# A minibinder against a Sphingobacteriaceae antibiotic biosynthesis monooxygenase

A histidine near the end of a target helix was the landmark of this site on the antibiotic biosynthesis monooxygenase from Sphingobacteriaceae. The 88-residue starting minibinder laid its helix 3 against that histidine, while its helix 2 ran along a neighboring stretch of polar and nonpolar side chains. All structures and binding effects here were inferred by computation, not measured.

Target sequence: MITRVVKMTFRPEKAEEFLHIFYETQRVIIHQFEGCEKLDLLCDSKNPDQYFTLSYWRSEEDLENYRSSEYFKKTWPTVRALFSERAQAWTLLPQ

Starting binder: SEELRKLLKELKELLKELRELYKEVYGGYSDEKKKKFMKVFVKFAIIAFRIVVGGGAKDPEYRRVFAEGISLVQKVRQLAREDAAANQ

Each mutant was made from, and compared with, the best design so far, called the baseline.

## Helix 3 and the target's His31

The first mutant had threonine in place of binder Gln74, which lay against target His31. Carrying it, the binder formed a weaker predicted interaction than the baseline. Thr74 kept the contact and added a hydrogen bond to His31, so the contacts did not explain the decline.

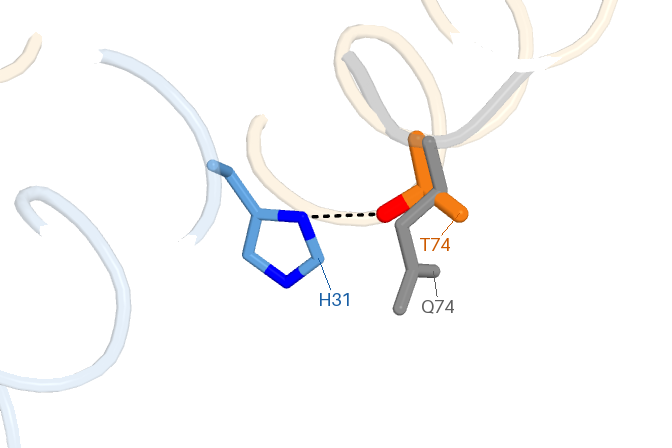
Gln74 (gray) to threonine (orange), with target His31 (blue). Only one of the repeated predictions is pictured each time, with dashes for its possible hydrogen bonds; the description keeps to bonds found in a majority of the models.

Next came isoleucine in place of binder Val73, another neighbor of target His31. With it, the target was expected to be held far more tightly, and this became the baseline. Ile73 still touched His31, while binder Met38 gained contact with target Gln32 and binder Phe41 with target Val28. The extra carbon may have filled a gap and settled both helices against the target.

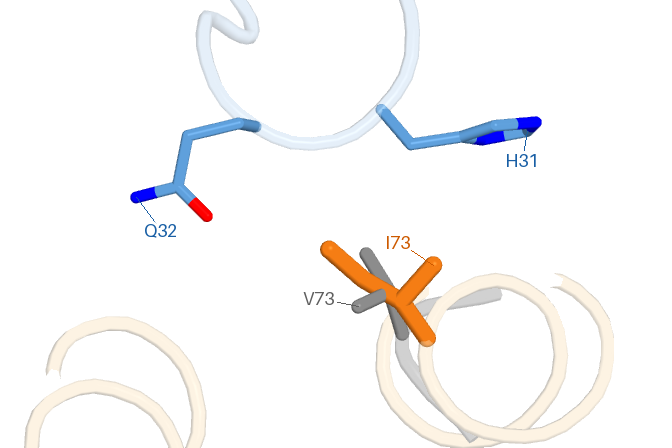
Val73 to isoleucine, with target His31 and Gln32.

Tyrosine went in place of binder Arg77, which hydrogen-bonded to the backbone of target Ile30 and His31 and formed a salt bridge with Glu34. In silico, affinity declined steeply relative to the baseline. No reliable bound arrangement emerged. Tyrosine presumably could not stand in for a flexible, positively charged hydrogen-bond donor.

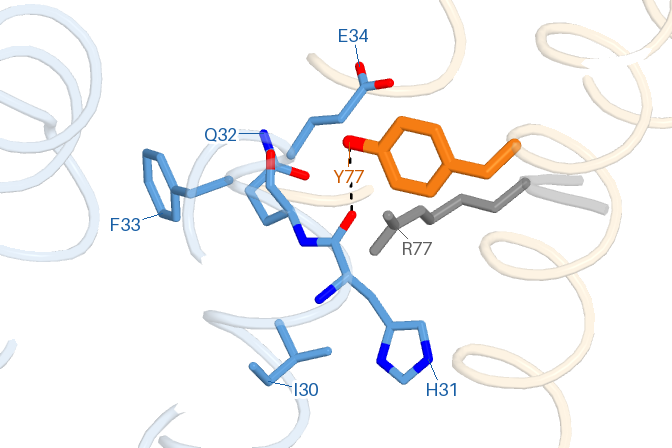
Arg77 to tyrosine, with target Ile30 through Glu34.

## The edge around the target's His20

Lysine was tried in place of binder Val52, a helix 2 residue resting on target His20, Ile21 and Glu24. Relative to the baseline, it greatly weakened the modelled association. The binder could not be placed with confidence. Despite the nearby glutamate, this spot may need compact nonpolar packing more than a positive charge.

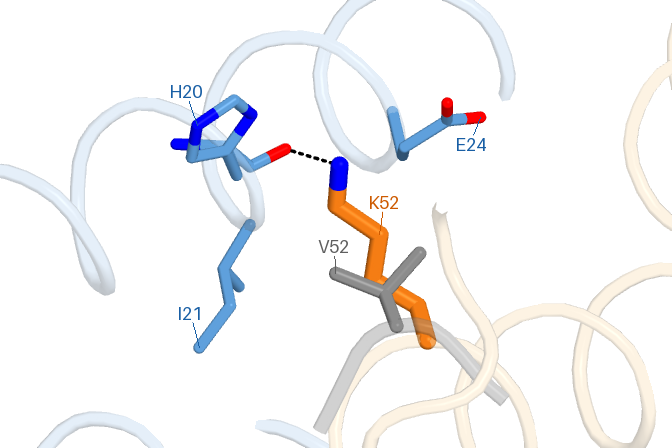
Val52 to lysine, with target His20, Ile21 and Glu24.

Another mutant had leucine in place of Ala57, a binder loop residue touching target His20. The short version: much worse predicted binding. Leu57 reached both His20 and Glu24, but binder Phe49 lost target Thr25, and Met38 and Phe41 also lost contacts. Bulk in the loop may have nudged helix 2 out of position.

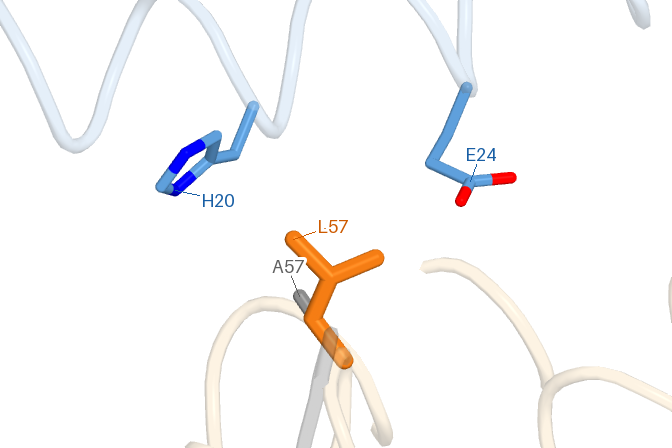
Ala57 to leucine, with target His20 and Glu24.

## The shared face of helices 2 and 3

Glutamine went in place of binder Ile46, which sat against target Glu70, Tyr71 and Lys74. The resulting binder formed a far weaker computed interaction than the baseline. Gln46 only grazed Glu70 and Lys74, and binder Arg77 ended up near the like-charged target Arg58. The tyrosine ring and the carbon stems of its charged neighbors probably suited a hydrophobic partner better than an amide.

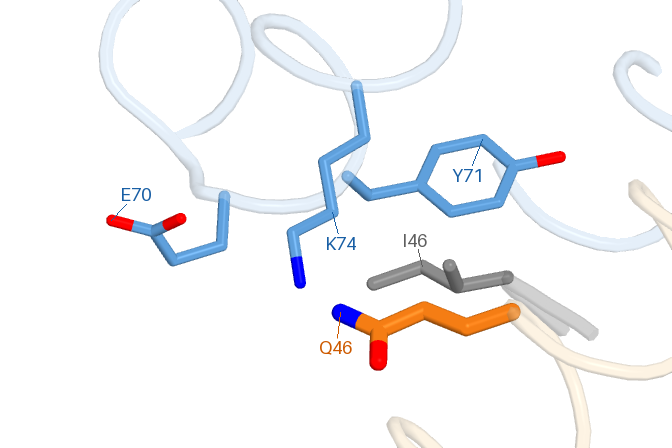
Ile46 to glutamine, with target Glu70, Tyr71 and Lys74.

Then came methionine in place of binder Phe66, which covered target Glu24, Arg27 and Val28. Were it adopted, the target would be held about equally tightly, according to the prediction, so Phe66 stayed. Met66 merely brushed those residues, suggesting that close aromatic packing there was dispensable.

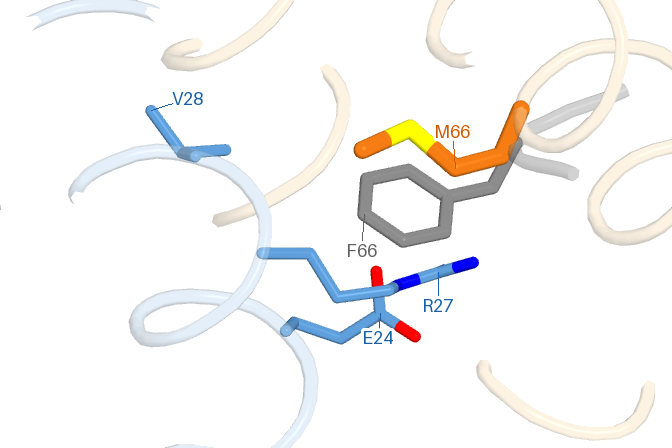
Phe66 to methionine, with target Glu24, Arg27 and Val28.

Alanine was put in place of binder Ile73, which leaned on target His31. The mutant's computed affinity fell far below the baseline's. Ala73 hardly reached His31, and the binder's Met38 and Phe41 lost the contacts that had arrived with isoleucine. That fit the idea that Ile73 supported packing beyond its own position.

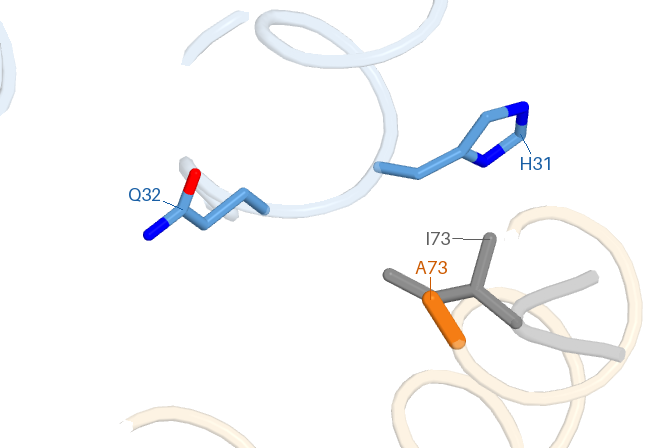
Ile73 to alanine, with target His31 and Gln32.

## Around the target's His31, Gln32 and Glu34

Lysine went in place of binder Met38, which touched target Gln32 and hydrogen-bonded to it through its own backbone. Relative to the baseline, the mutation strengthened the predicted association and was carried forward. Lys38 kept those interactions and added a hydrogen bond to the Gln32 backbone and a salt bridge with target Glu34. Binder Arg77 lost its own bridge to Glu34 but gained a hydrogen bond to target His31. A long, positive side chain apparently suited this polar, acidic corner.

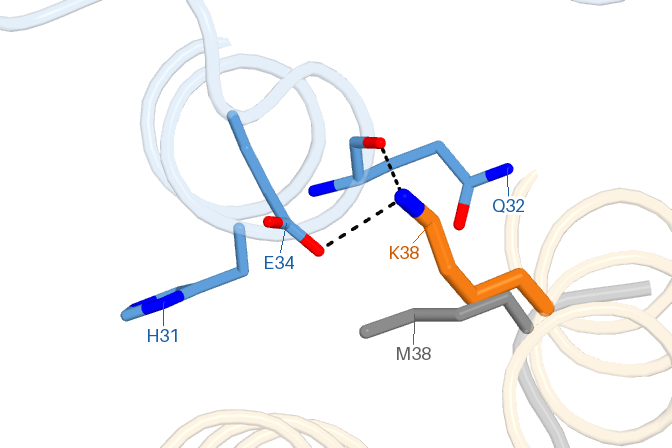
Met38 to lysine, with target His31, Gln32 and Glu34.

The next mutation put asparagine in place of binder Phe41, whose ring lay on target Gln32. In short, binding was expected to be much worse. Asn41 scarcely met Gln32, binder Lys38 lost its hydrogen bonds to that residue, and binder Lys34 lost its salt bridge with target Glu34. The large ring may have braced this polar network.

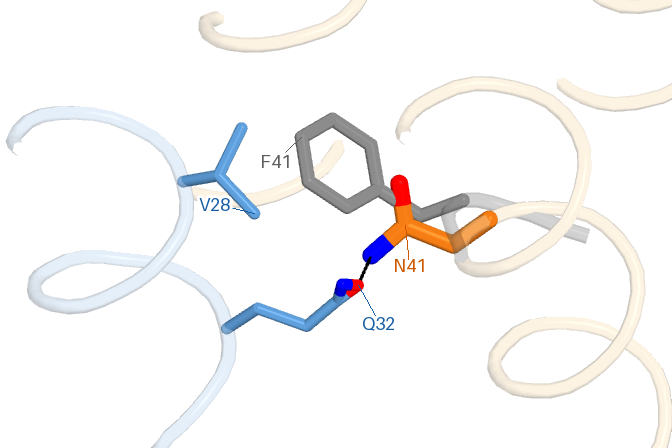
Phe41 to asparagine, with target Val28 and Gln32.

Aspartate was tried in place of binder Ile70, which contacted target Arg27 and His31. Carrying it, the binder made a much weaker modelled interaction than the baseline. Asp70 hydrogen-bonded to His31 but lost the packing and formed no salt bridge with Arg27. That bond probably could not repay the cost of stripping water from a carboxylate.

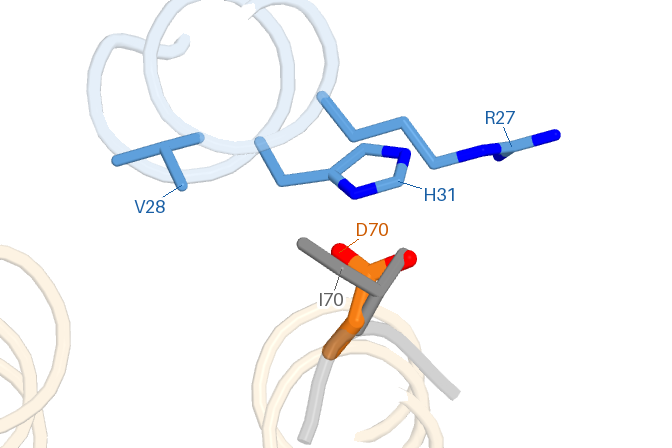
Ile70 to aspartate, with target Arg27, Val28 and His31.

Lysine then went in place of binder Arg77, which now hydrogen-bonded to target His31 and the Ile30 backbone and lay against His31 and Glu34. With lysine, the target was predicted to be held about as tightly, and arginine remained. Lys77 reproduced those contacts, so a flexible positive donor seemed sufficient, which tyrosine had not supplied.

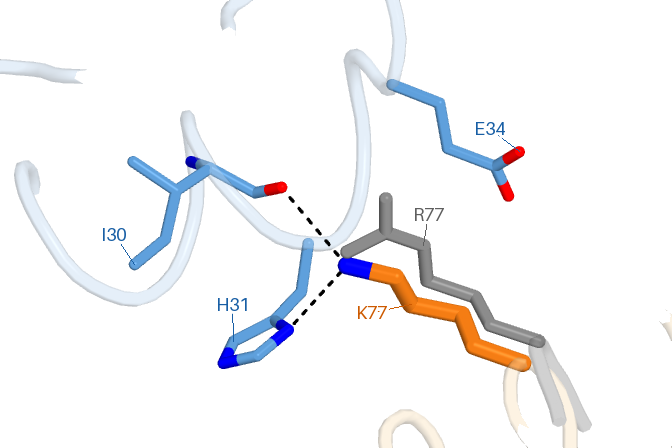
Arg77 to lysine, with target Ile30, His31 and Glu34.

Another mutant carried tyrosine in place of binder Ile73, beside target His31. In silico, its affinity dropped sharply from the baseline. Tyr73 touched both His31 and Gln32, while binder Lys38 lost its packing and hydrogen bonds with Gln32. The ring probably crowded the lysine out, implying an upper size limit at position 73.

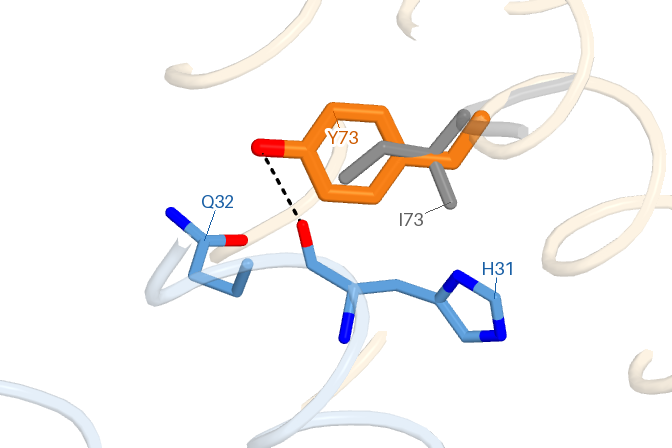
Ile73 to tyrosine, with target His31 and Gln32.

## The target's threonine patch and its rim

Tyrosine went in place of binder Phe49, which nestled among target Ile21, Thr25, Thr75 and Thr78. Compared with the baseline, this weakened the computed association. Tyr49 kept those neighbors and hydrogen-bonded to Thr78 and the Thr75 backbone, but binder Val53 lost target Thr78 and binder Val42 lost target Gln32. Accommodating the hydroxyl may have cost more in packing than its bonds returned.

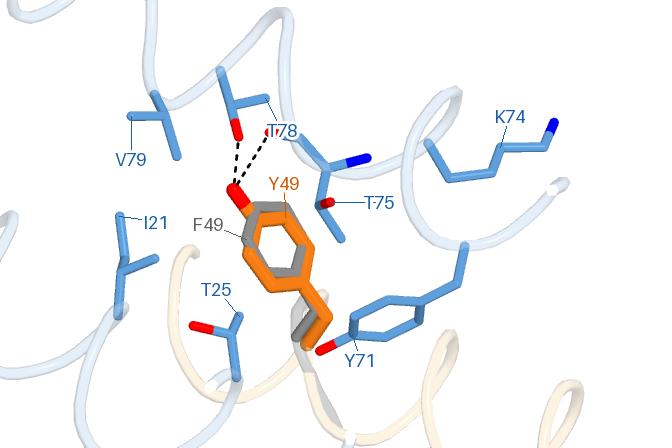
Phe49 to tyrosine, with target residues including Ile21, Thr25, Thr75 and Thr78.

Asparagine was put in place of binder Ala57, next to target His20. The short version: likely no change in predicted binding, so alanine stayed. Asn57 only skimmed His20 and Glu24. Unlike leucine, it may have been tolerated because it did not press into the surface.

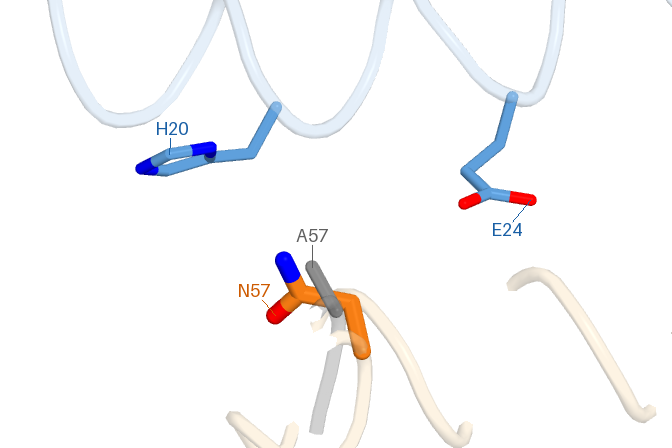
Ala57 to asparagine, with target His20 and Glu24.

## Across the site, from the target's His31 to its Tyr71 helix

Alanine in place of binder Ile73, still against target His31, was tried again with Lys38 present. This binder formed a weaker predicted interaction than the baseline. Ala73 made little contact with His31, binder Arg77 lost its hold on that histidine, and binder Ile46 lost target Tyr71. Again, a small side chain seemed to loosen the wider interface.

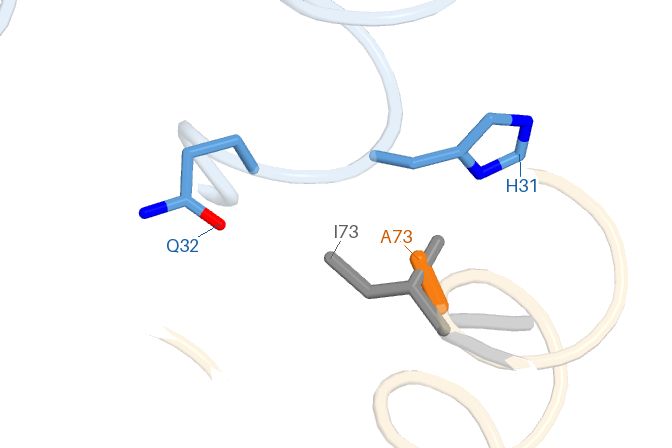
Ile73 to alanine, with target His31 and Gln32.

Glutamate went in place of binder Val42, which rested on target Gln32. With it, the target was expected to be held more tightly, and the mutant became the baseline. The binder shifted on the target, with Glu42 lying against target Phe33 and hydrogen-bonding to the backbone of Glu70 and Tyr71. Those residues begin a helix, where free backbone NH groups often welcome a carboxylate, which may explain the gain. The new fit could also have contributed: binder Phe41 and Ala45 reached target Ile29, although binder Lys38 let go of target Gln32.

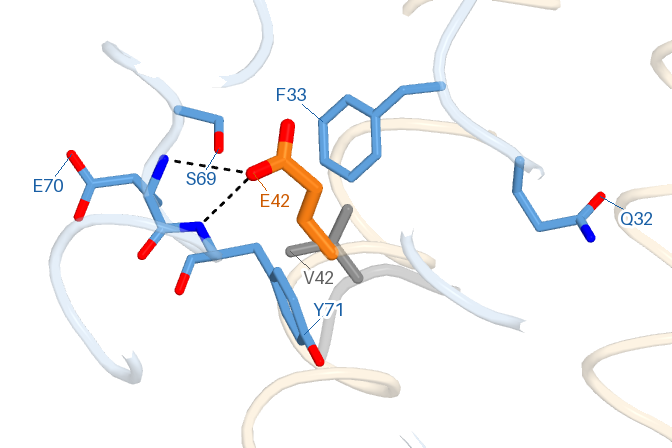
Val42 to glutamate, with target Gln32, Phe33, Ser69, Glu70 and Tyr71.

Glutamine was tried in place of binder Phe49, now surrounded by target Ile21, Gln26, Thr75, Thr78 and Val79. In silico, affinity declined relative to the baseline. Gln49 retained only Thr75, with a hydrogen bond to its backbone. As with tyrosine, polar bonding seemed a poor trade for a plain hydrophobic ring.

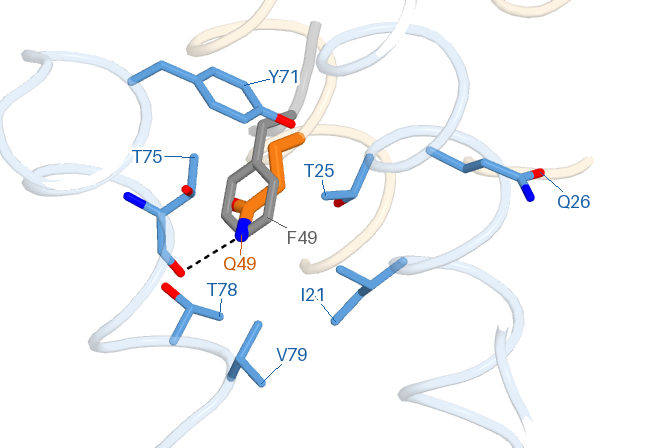
Phe49 to glutamine, with target residues including Ile21, Gln26, Thr75, Thr78 and Val79.

On the Glu42 baseline, alanine went in place of binder Ile73, which now touched target Gln32. Relative to that baseline, it weakened the modelled association. Ala73 just grazed target His31 and the binder shifted again, with Lys38 regaining target Gln32, Glu42 losing target Phe33, and Phe41 and Ala45 losing target Ile29. Isoleucine apparently helped maintain the newer arrangement too.

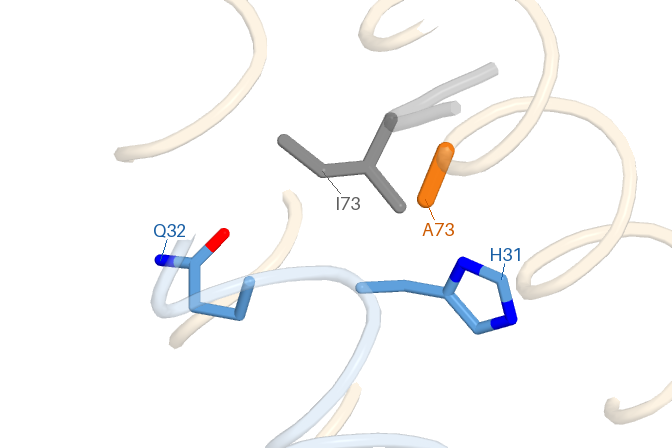
Ile73 to alanine, with target His31 and Gln32.

## The whole interface

The best design combined isoleucine in place of Val73, lysine in place of Met38 and glutamate in place of Val42. It was predicted to bind far better than the start, with a confidently modelled interface.

Final binder: SEELRKLLKELKELLKELRELYKEVYGGYSDEKKKKFKKVFEKFAIIAFRIVVGGGAKDPEYRRVFAEGISLIQKVRQLAREDAAANQ

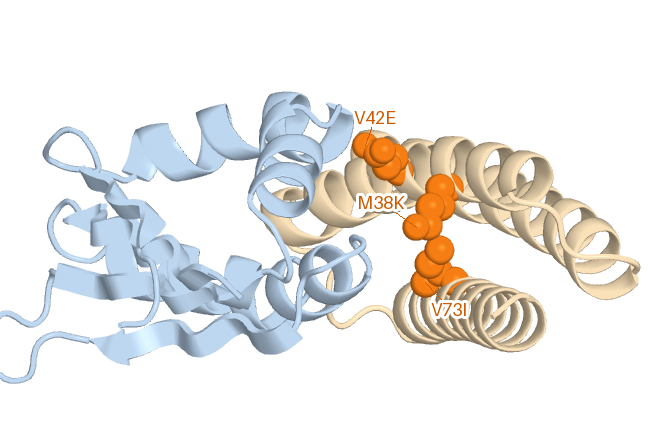
The final complex, with the target pale blue, the binder pale orange and the mutated side chains as orange spheres.

The predictions favored a hydrophobic center on the binder: Phe41 against target Ile29 and Gln32, Ile46 against target Tyr71, and Phe49 among target Ile21, Thr75, Thr78 and Val79, supported by nonpolar Val52 and Ile70. Binder position 73 did best with isoleucine, with valine and alanine apparently too small and tyrosine too large.

Around that center, they favored charges with specific partners: Lys38 for target Glu34, Glu42 for the backbone of target Glu70 and Tyr71, and a long positive side chain at 77 for the backbone near target His31. Methionine at 66 and asparagine at 57 were tolerated without benefit. The predictions argued against leucine at 57, tyrosine at 77, and polar replacements at 41, 46, 49, 52 or 70, even those that offered a new hydrogen bond.